# Nanobody variants against antihemorrhagic factor HSF

Target, the cystatin fetuin-A-type domain of HSF from Protobothrops flavoviridis: VRGDLECDDKEAKNWADDAVRYINEHKLHGHKQALNVIKNICVVPWNGDLVAVFLELNLLETECHVLDPTPVEKCTVRQQHNHAVEMDCDAKIMFNVETFKRDVFVKCH

Starting binder, a 115-residue nanobody (VHH): QLQLVESGGGLVQAGGSMRLSCAASRNIDFYLNGWHRQAPGKQRELVAKILAEVAKYADSVKGRFTISRDNTKNTVYLQMNSLKVEDTAVYYCAAADYNGDWLYWGQGTQVTVSS

Predicted structure:
């Protein structure tokens, strides 16, 4: 069972960032979420050419509204009562090794 | 930085076999790994790629080459069987990002197949 990843694991971060981008692009209202912690990541074979990447993520609400074109990386983390606003999400990225197509499925709490 | 170092190349007779190894300087579990080759006077071409246990191959090597990975050793392998003279090339180990851009490369190992 994997816990938090090392901060210099760039490819794990890339998969997580892809999931966060999907989350922000599919929100209809509220504020963009920024990646805080990759709580877990697992890469497993699936059917055919597919690989599934499972992610458990902790996210921080930012000051940028989801309609704001500002990239989330440049958004300030929102503070409420001197505390960041956190959200946990489970994500699955279905990645096709042949075509590089990705399908993202997310459930946040 | 991820560093990749190839080994195992050399001279082999046509019909023979050879196994290439690619040692990674850190964990490669989350990277798409691949082997490319460049024959004299030709463009570099993808030979095989793997993520997790899902592998894909160029048509010219299907059934003859097998890519594999040992996560406990951070090592990627290319098993080459039924070698042909046209397989002669410098073979490069590489790792790609999630967009499929090959960002990390080894220095290459020469494979020469003699008839």

The site spanned a target helix bearing E11, N14, W15, D18 and R21, strand residues including I41, V43, V51, F95, F100 and R102, and loops carrying D9, D49, V97 and E98. Numbering is sequential along each chain and follows no antibody scheme.

All structures were computer models, and all binding effects were predicted from them rather than measured. Each candidate was built on, and compared with, the best design so far, called the incumbent.

## 1. G100I

The binder with G100I was a weaker predicted hit than the starting design. The replacement put a branched side chain on a flexible CDR3 glycine, which may have restricted the loop. Neither version could be placed reliably on the target, so contacts offered no explanation.

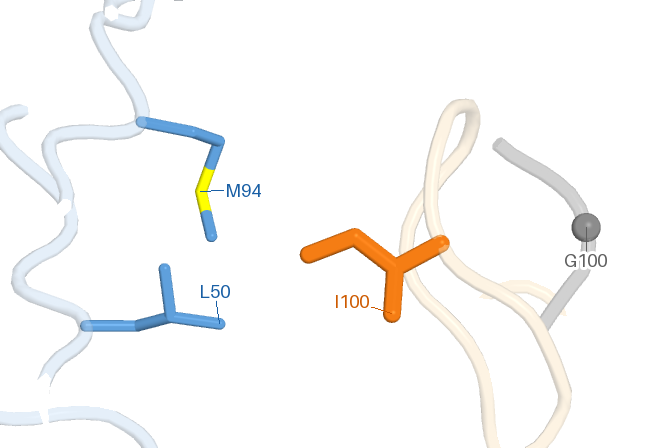
G100I near target L50 and M94, with the old binder laid onto the new pose (old side chain gray, new orange, target residues blue). Each close-up shows one of several predicted models, with close polar atoms joined by dashes; only those that persist from model to model count as bonds in the text.

## 2. L51F + K56H

Following L51F + K56H, the binder was expected to hold the target about as tightly as the incumbent. In CDR2, a leucine became a larger aromatic residue and a lysine became a mostly neutral histidine. The binding mode stayed uncertain, and neither replacement was kept.

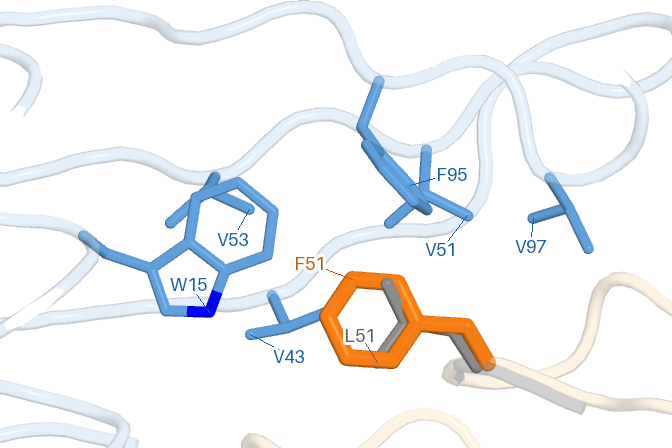
L51F among target W15, V43, V51, F95 and V97.

## 3. D97L

The D97L variant's predicted engagement with the target faded. A CDR3 carboxylate gave way to a hydrophobic side chain, but with no dependable pose before or after, the loss could not be traced to a contact. The starting design remained the incumbent.

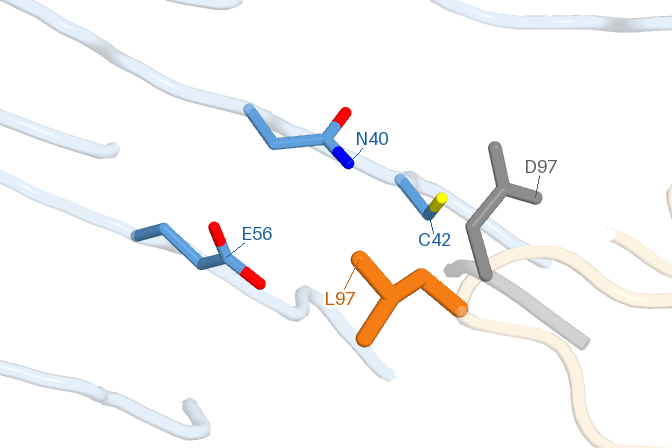
D97L near target N40, C42 and E56, with the old binder laid onto the new pose.

## 4. Y98R

The computed verdict on Y98R was greatly improved binding. The nanobody now took up a well-defined pose, with R98 of CDR3 lying against target N14, W15, D18 and R102. Its backbone hydrogen-bonded to target E11 and R102, and its side chain formed a salt bridge with D18.

Arginine offers a long stem for packing and a positive tip for pairing with an acid. That combination apparently outweighed the nearby positive charges of target R21 and R102. Y98R was carried forward.

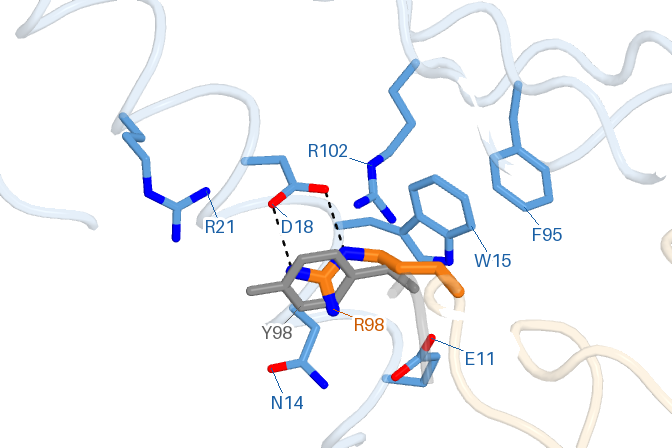
Y98R beside target E11, N14, W15, D18, R21 and R102.

## 5. R98S

Modeling suggested that, upon R98S, the binder lost much of its affinity. Serine kept the backbone hydrogen bond to target R102 and still touched W15, but the D18 salt bridge, the E11 bond and the packing on N14 disappeared. It was probably too short to reach along the helix, and new contacts from binder K49 and L51 did not compensate.

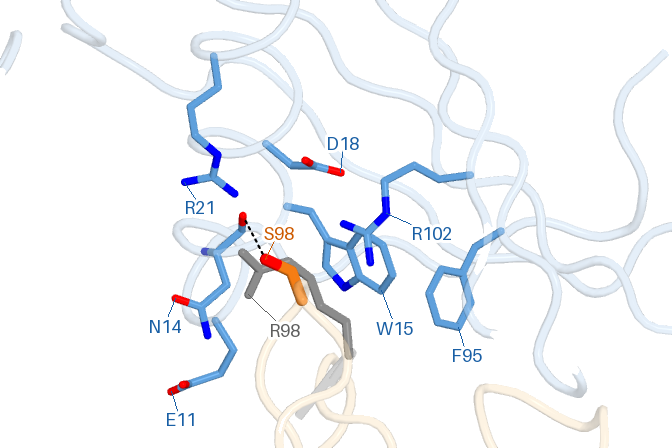
R98S beside target N14, W15, D18 and R102.

## 6. N27Y

The bottom line on N27Y was much poorer predicted binding. In CDR1, N27 had only grazed target D9, whereas tyrosine rested on K10 and the pose shifted. Binder Y31 gained contact with target N14 and W15, but binder F30 came away from target D9, E11 and A12. The bulky ring seemed to cost more through this rearrangement than it added locally.

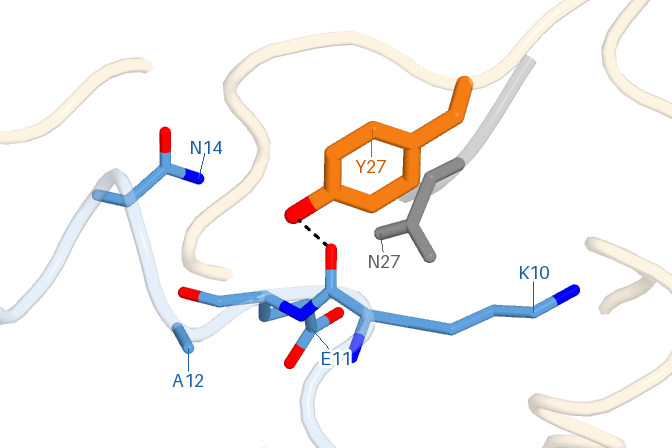
N27Y near target K10, E11, A12 and N14, with the old binder laid onto the new pose.

## 7. Y31F + R98L

The binder with Y31F + R98L was a far weaker predicted hit than the incumbent. Without its hydroxyl, CDR1 residue 31 no longer settled against target E11. Leucine at binder position 98 preserved packing with target N14, W15, D18 and R102, yet lost the D18 salt bridge and the backbone bond to E11. This hinted that packing alone was insufficient, although the effects of the two replacements could not be separated.

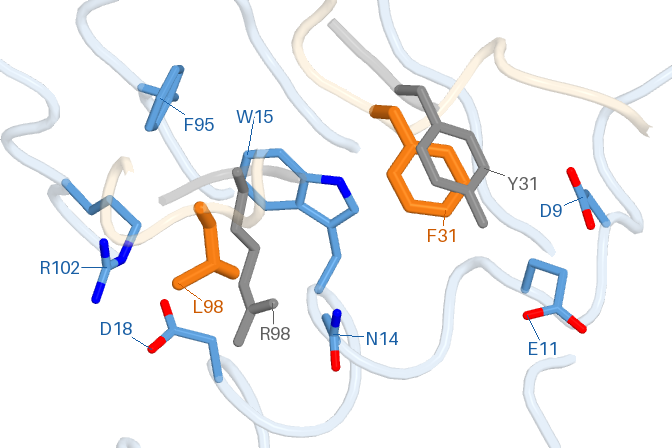
Y31F + R98L with target E11, N14, W15, D18 and R102.

## 8. F30Y

Following F30Y, the binder was predicted to bind about as tightly as the incumbent. Either ring at this CDR1 position nestled among target D9, E11, A12, I41 and V43, with the same backbone hydrogen bond to W15. The added hydroxyl appeared to be tolerated without finding a partner, and F30 stayed.

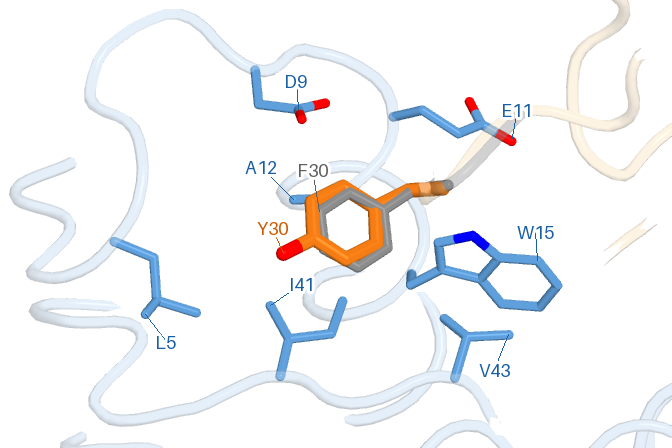
F30Y among target D9, E11, A12, W15, I41 and V43.

## 9. R98Q

The R98Q variant's modeled engagement weakened. Glutamine kept the backbone bonds to target E11 and R102 and much of the packing, and it hydrogen-bonded to D18 and the backbone of N14. The loss was smaller than with serine, suggesting that a long polar side chain recovered part of arginine's contribution, while a neutral hydrogen bond fell short of the salt bridge.

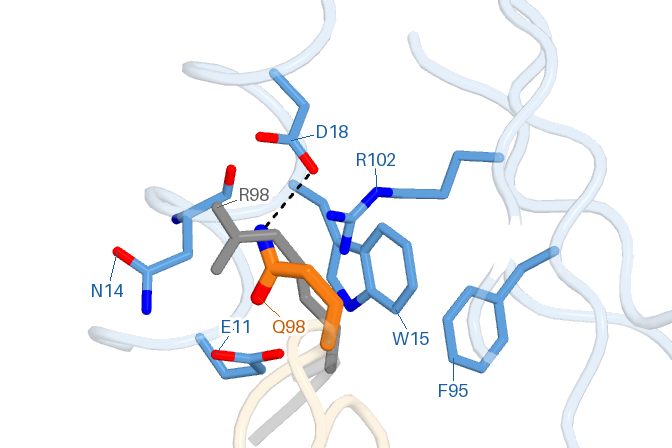
R98Q beside target E11, N14, W15, D18 and R102.

## 10. L51D

The computed verdict on L51D was sharply reduced binding. Binder L51, in CDR2, had sat against a hydrophobic patch formed by target V43, V51, F95 and V97. With aspartate there, no reliable pose emerged. Burying a carboxylate among these side chains would strip away its water without supplying a polar partner, a likely reason for the loss.

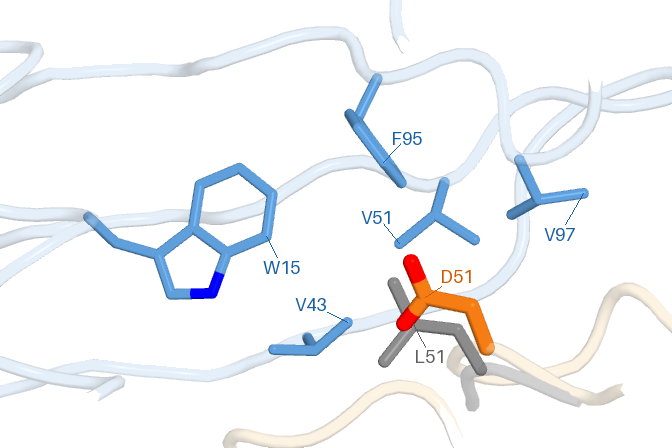
L51D facing target V43, V51, F95 and V97, with the variant laid onto the earlier design's pose.

## 11. D29E + D97N

Modeling suggested that, upon D29E + D97N, the binder gained affinity. In CDR1, D29 had brushed target R2 and V43, and the longer E29 made no lasting contact. In CDR3, residue 97 stayed at the fringe of target E11. Elsewhere, binder N27 gained a hydrogen bond to target D9.

That bond may have helped, as may removing a negative charge near target E11, but neither replacement was tested alone. Both were carried forward.

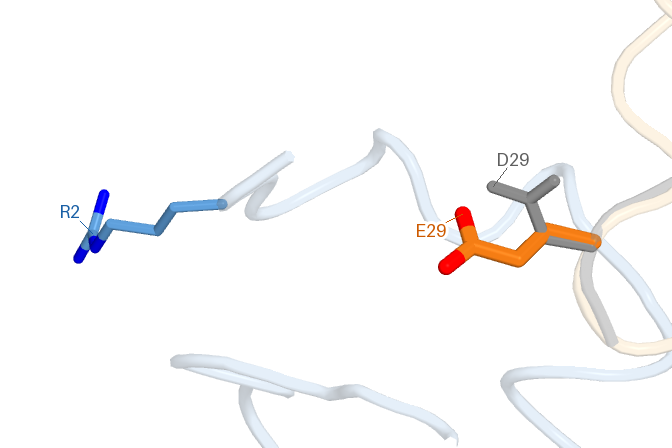
D29E with target R2.

## 12. F30K + R98L

The bottom line on F30K + R98L was far poorer predicted binding. The pair removed both the CDR1 ring that lay against target A12, I41 and V43 and the CDR3 charge that paired with target D18. The nanobody could no longer be placed with confidence, and the share due to each replacement was unresolved.

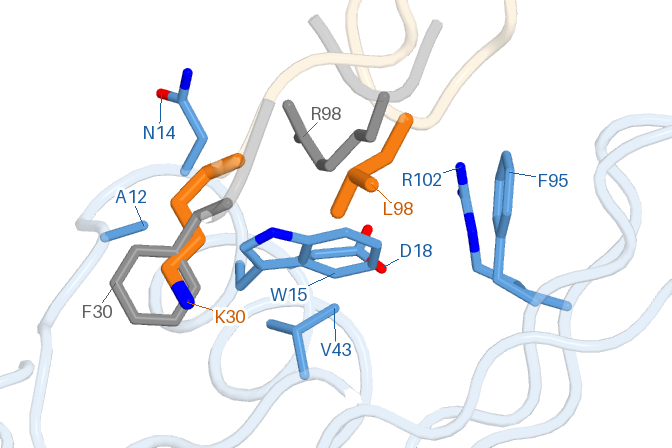
F30K + R98L with target A12, W15, D18, V43 and R102.

## 13. L32V + K49I

The binder with L32V + K49I was predicted to be a comparable hit to the incumbent. In CDR1, valine touched target F95 as well as F100, where leucine had reached only F100. In CDR2, isoleucine still leaned on target V97 but gave up lysine's hydrogen bond to that residue's backbone and its salt bridge with E98. Binder K56 picked up contact with target E98. Gains and losses may have canceled, and the pair was not adopted.

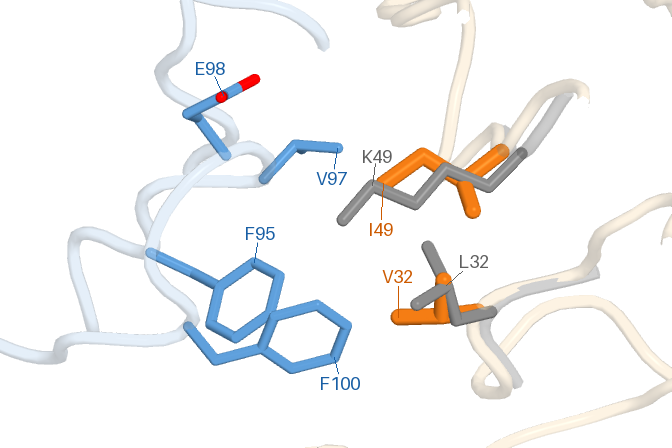
L32V + K49I beside target F95, V97, E98 and F100.

## 14. V54I + R98D

Following V54I + R98D, the binder was expected to bind much less tightly, and its pose became uncertain. Binder V54, in CDR2, had fitted against target P45, D49, V51 and V97, and isoleucine added bulk there. Aspartate at binder position 98 reversed the charge facing target D18. Repulsion was a plausible cause given the other results at 98, though V54I could also have contributed.

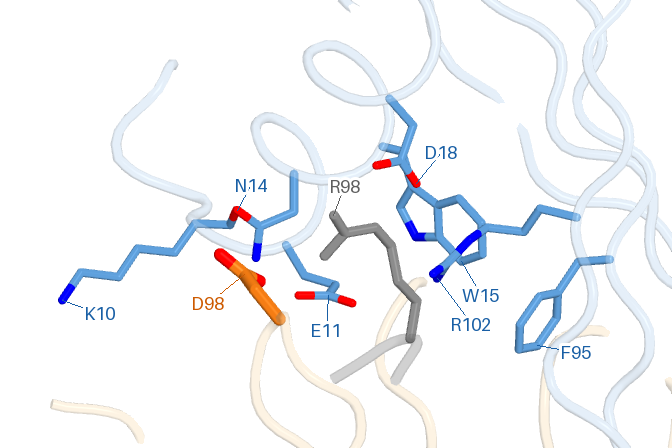
R98D near target E11, W15, D18 and R102, with the variant laid onto the earlier design's pose.

## 15. F30H

The F30H variant's predicted engagement declined. Histidine kept the backbone bond to target W15 and the packing on E11, A12 and I41, but no longer reached V43. It hydrogen-bonded to target D9, while binder N27 lost its own bond to that residue. The smaller, more polar ring thus seemed to swap one hydrogen bond for another while surrendering hydrophobic contact.

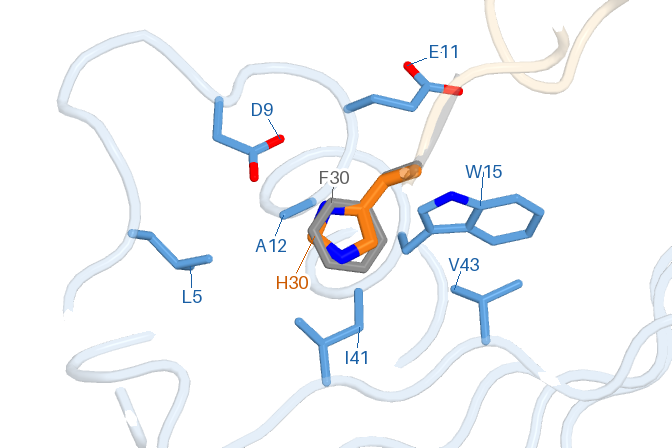
F30H among target D9, E11, A12, W15, I41 and V43.

## 16. L32V

The computed verdict on L32V alone was improved binding. Valine again met both target F95 and F100, its compact branched shape apparently suiting these rings. Binder K49 lost its salt bridge with target E98, but gained a hydrogen bond to the E98 backbone and packing against E98 and F100.

Comparison with candidate 13 implied that K49I had offset the benefit, perhaps because an isoleucine side chain cannot hydrogen-bond to the target's loop. L32V joined the incumbent.

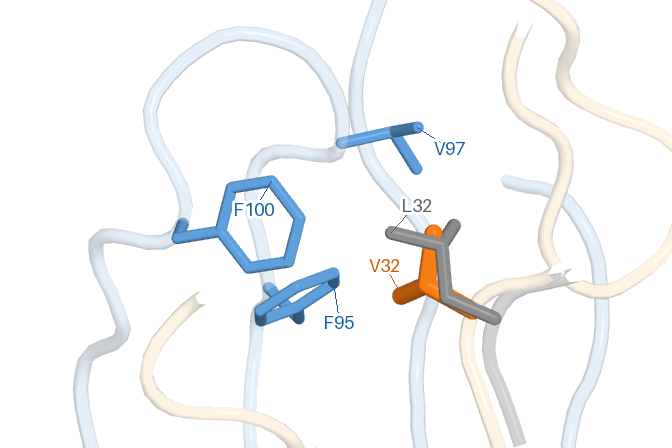
L32V beside target F95, V97 and F100.

## 17. Y31D

Modeling suggested that, upon Y31D, the binder lost affinity. Aspartate still touched target E11, as tyrosine had, but now set one negative charge beside another. Binder K49 also lost its packing against target E98. Repulsion at this acidic part of the helix was a likely cause, and Y31 was retained.

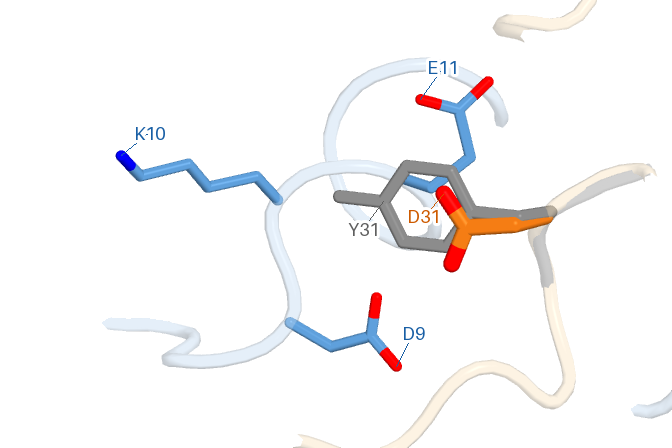
Y31D near target D9, K10 and E11.

## 18. F30K

The bottom line on F30K was much poorer predicted binding. Lysine formed a salt bridge with target D9 and kept contact with E11, I41 and W15, but left A12 and V43. Binder N27 lost its bond to target D9, and binder K49 its packing on target E98. The new charge pair appeared to be a poor substitute for a broad aromatic surface.

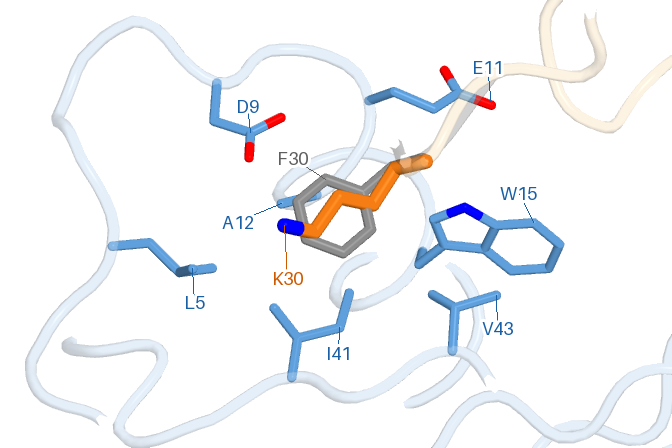
F30K among target D9, E11, A12, W15, I41 and V43.

## The final design and what the target favors

The best design was candidate 16, which carried D29E + L32V + D97N + Y98R. It had a confidently modeled interface and far better predicted binding than the start.

Final sequence: QLQLVESGGGLVQAGGSMRLSCAASRNIEFYVNGWHRQAPGKQRELVAKILAEVAKYADSVKGRFTISRDNTKNTVYLQMNSLKVEDTAVYYCAAANRNGDWLYWGQGTQVTVSS

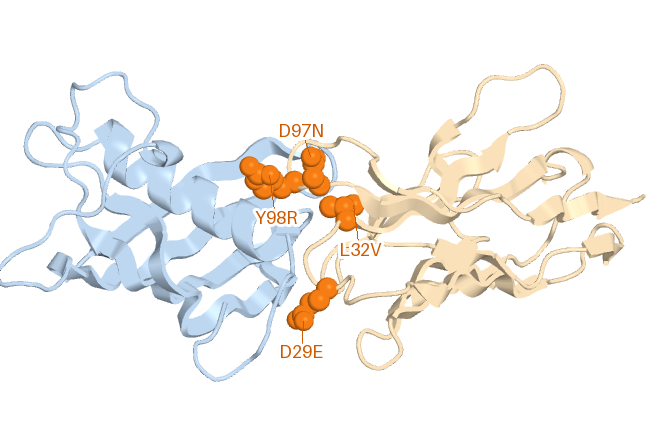
The final complex, with the target pale blue, the binder pale orange and side chains that differ from the start as orange spheres.

Along the target helix, the predictions favored arginine at binder position 98, long enough to lie against target N14 and W15 and charged to pair with D18. At binder position 30 they favored phenylalanine or tyrosine, reaching from the helix to target I41 and V43.

On the neighboring hydrophobic surface, the preferred design set binder L51 against target V43, V51 and F95, and a compact V32 against target F95 and F100. Binder K49 hydrogen-bonded to the backbone of target V97 and E98. Packing from binder A52 and V54, a salt bridge from binder K56 to target D49 and a hydrogen bond from binder N99 to target R102 rounded out the interface, though none was tested in isolation. Binder E29 and N97 were supported only as a pair.

The predictions argued against shorter or uncharged side chains at binder position 98, histidine or lysine at 30, and a bulky tyrosine at 27. They also disfavored aspartate at binder position 51, facing the hydrophobic patch, and at 31, beside target E11.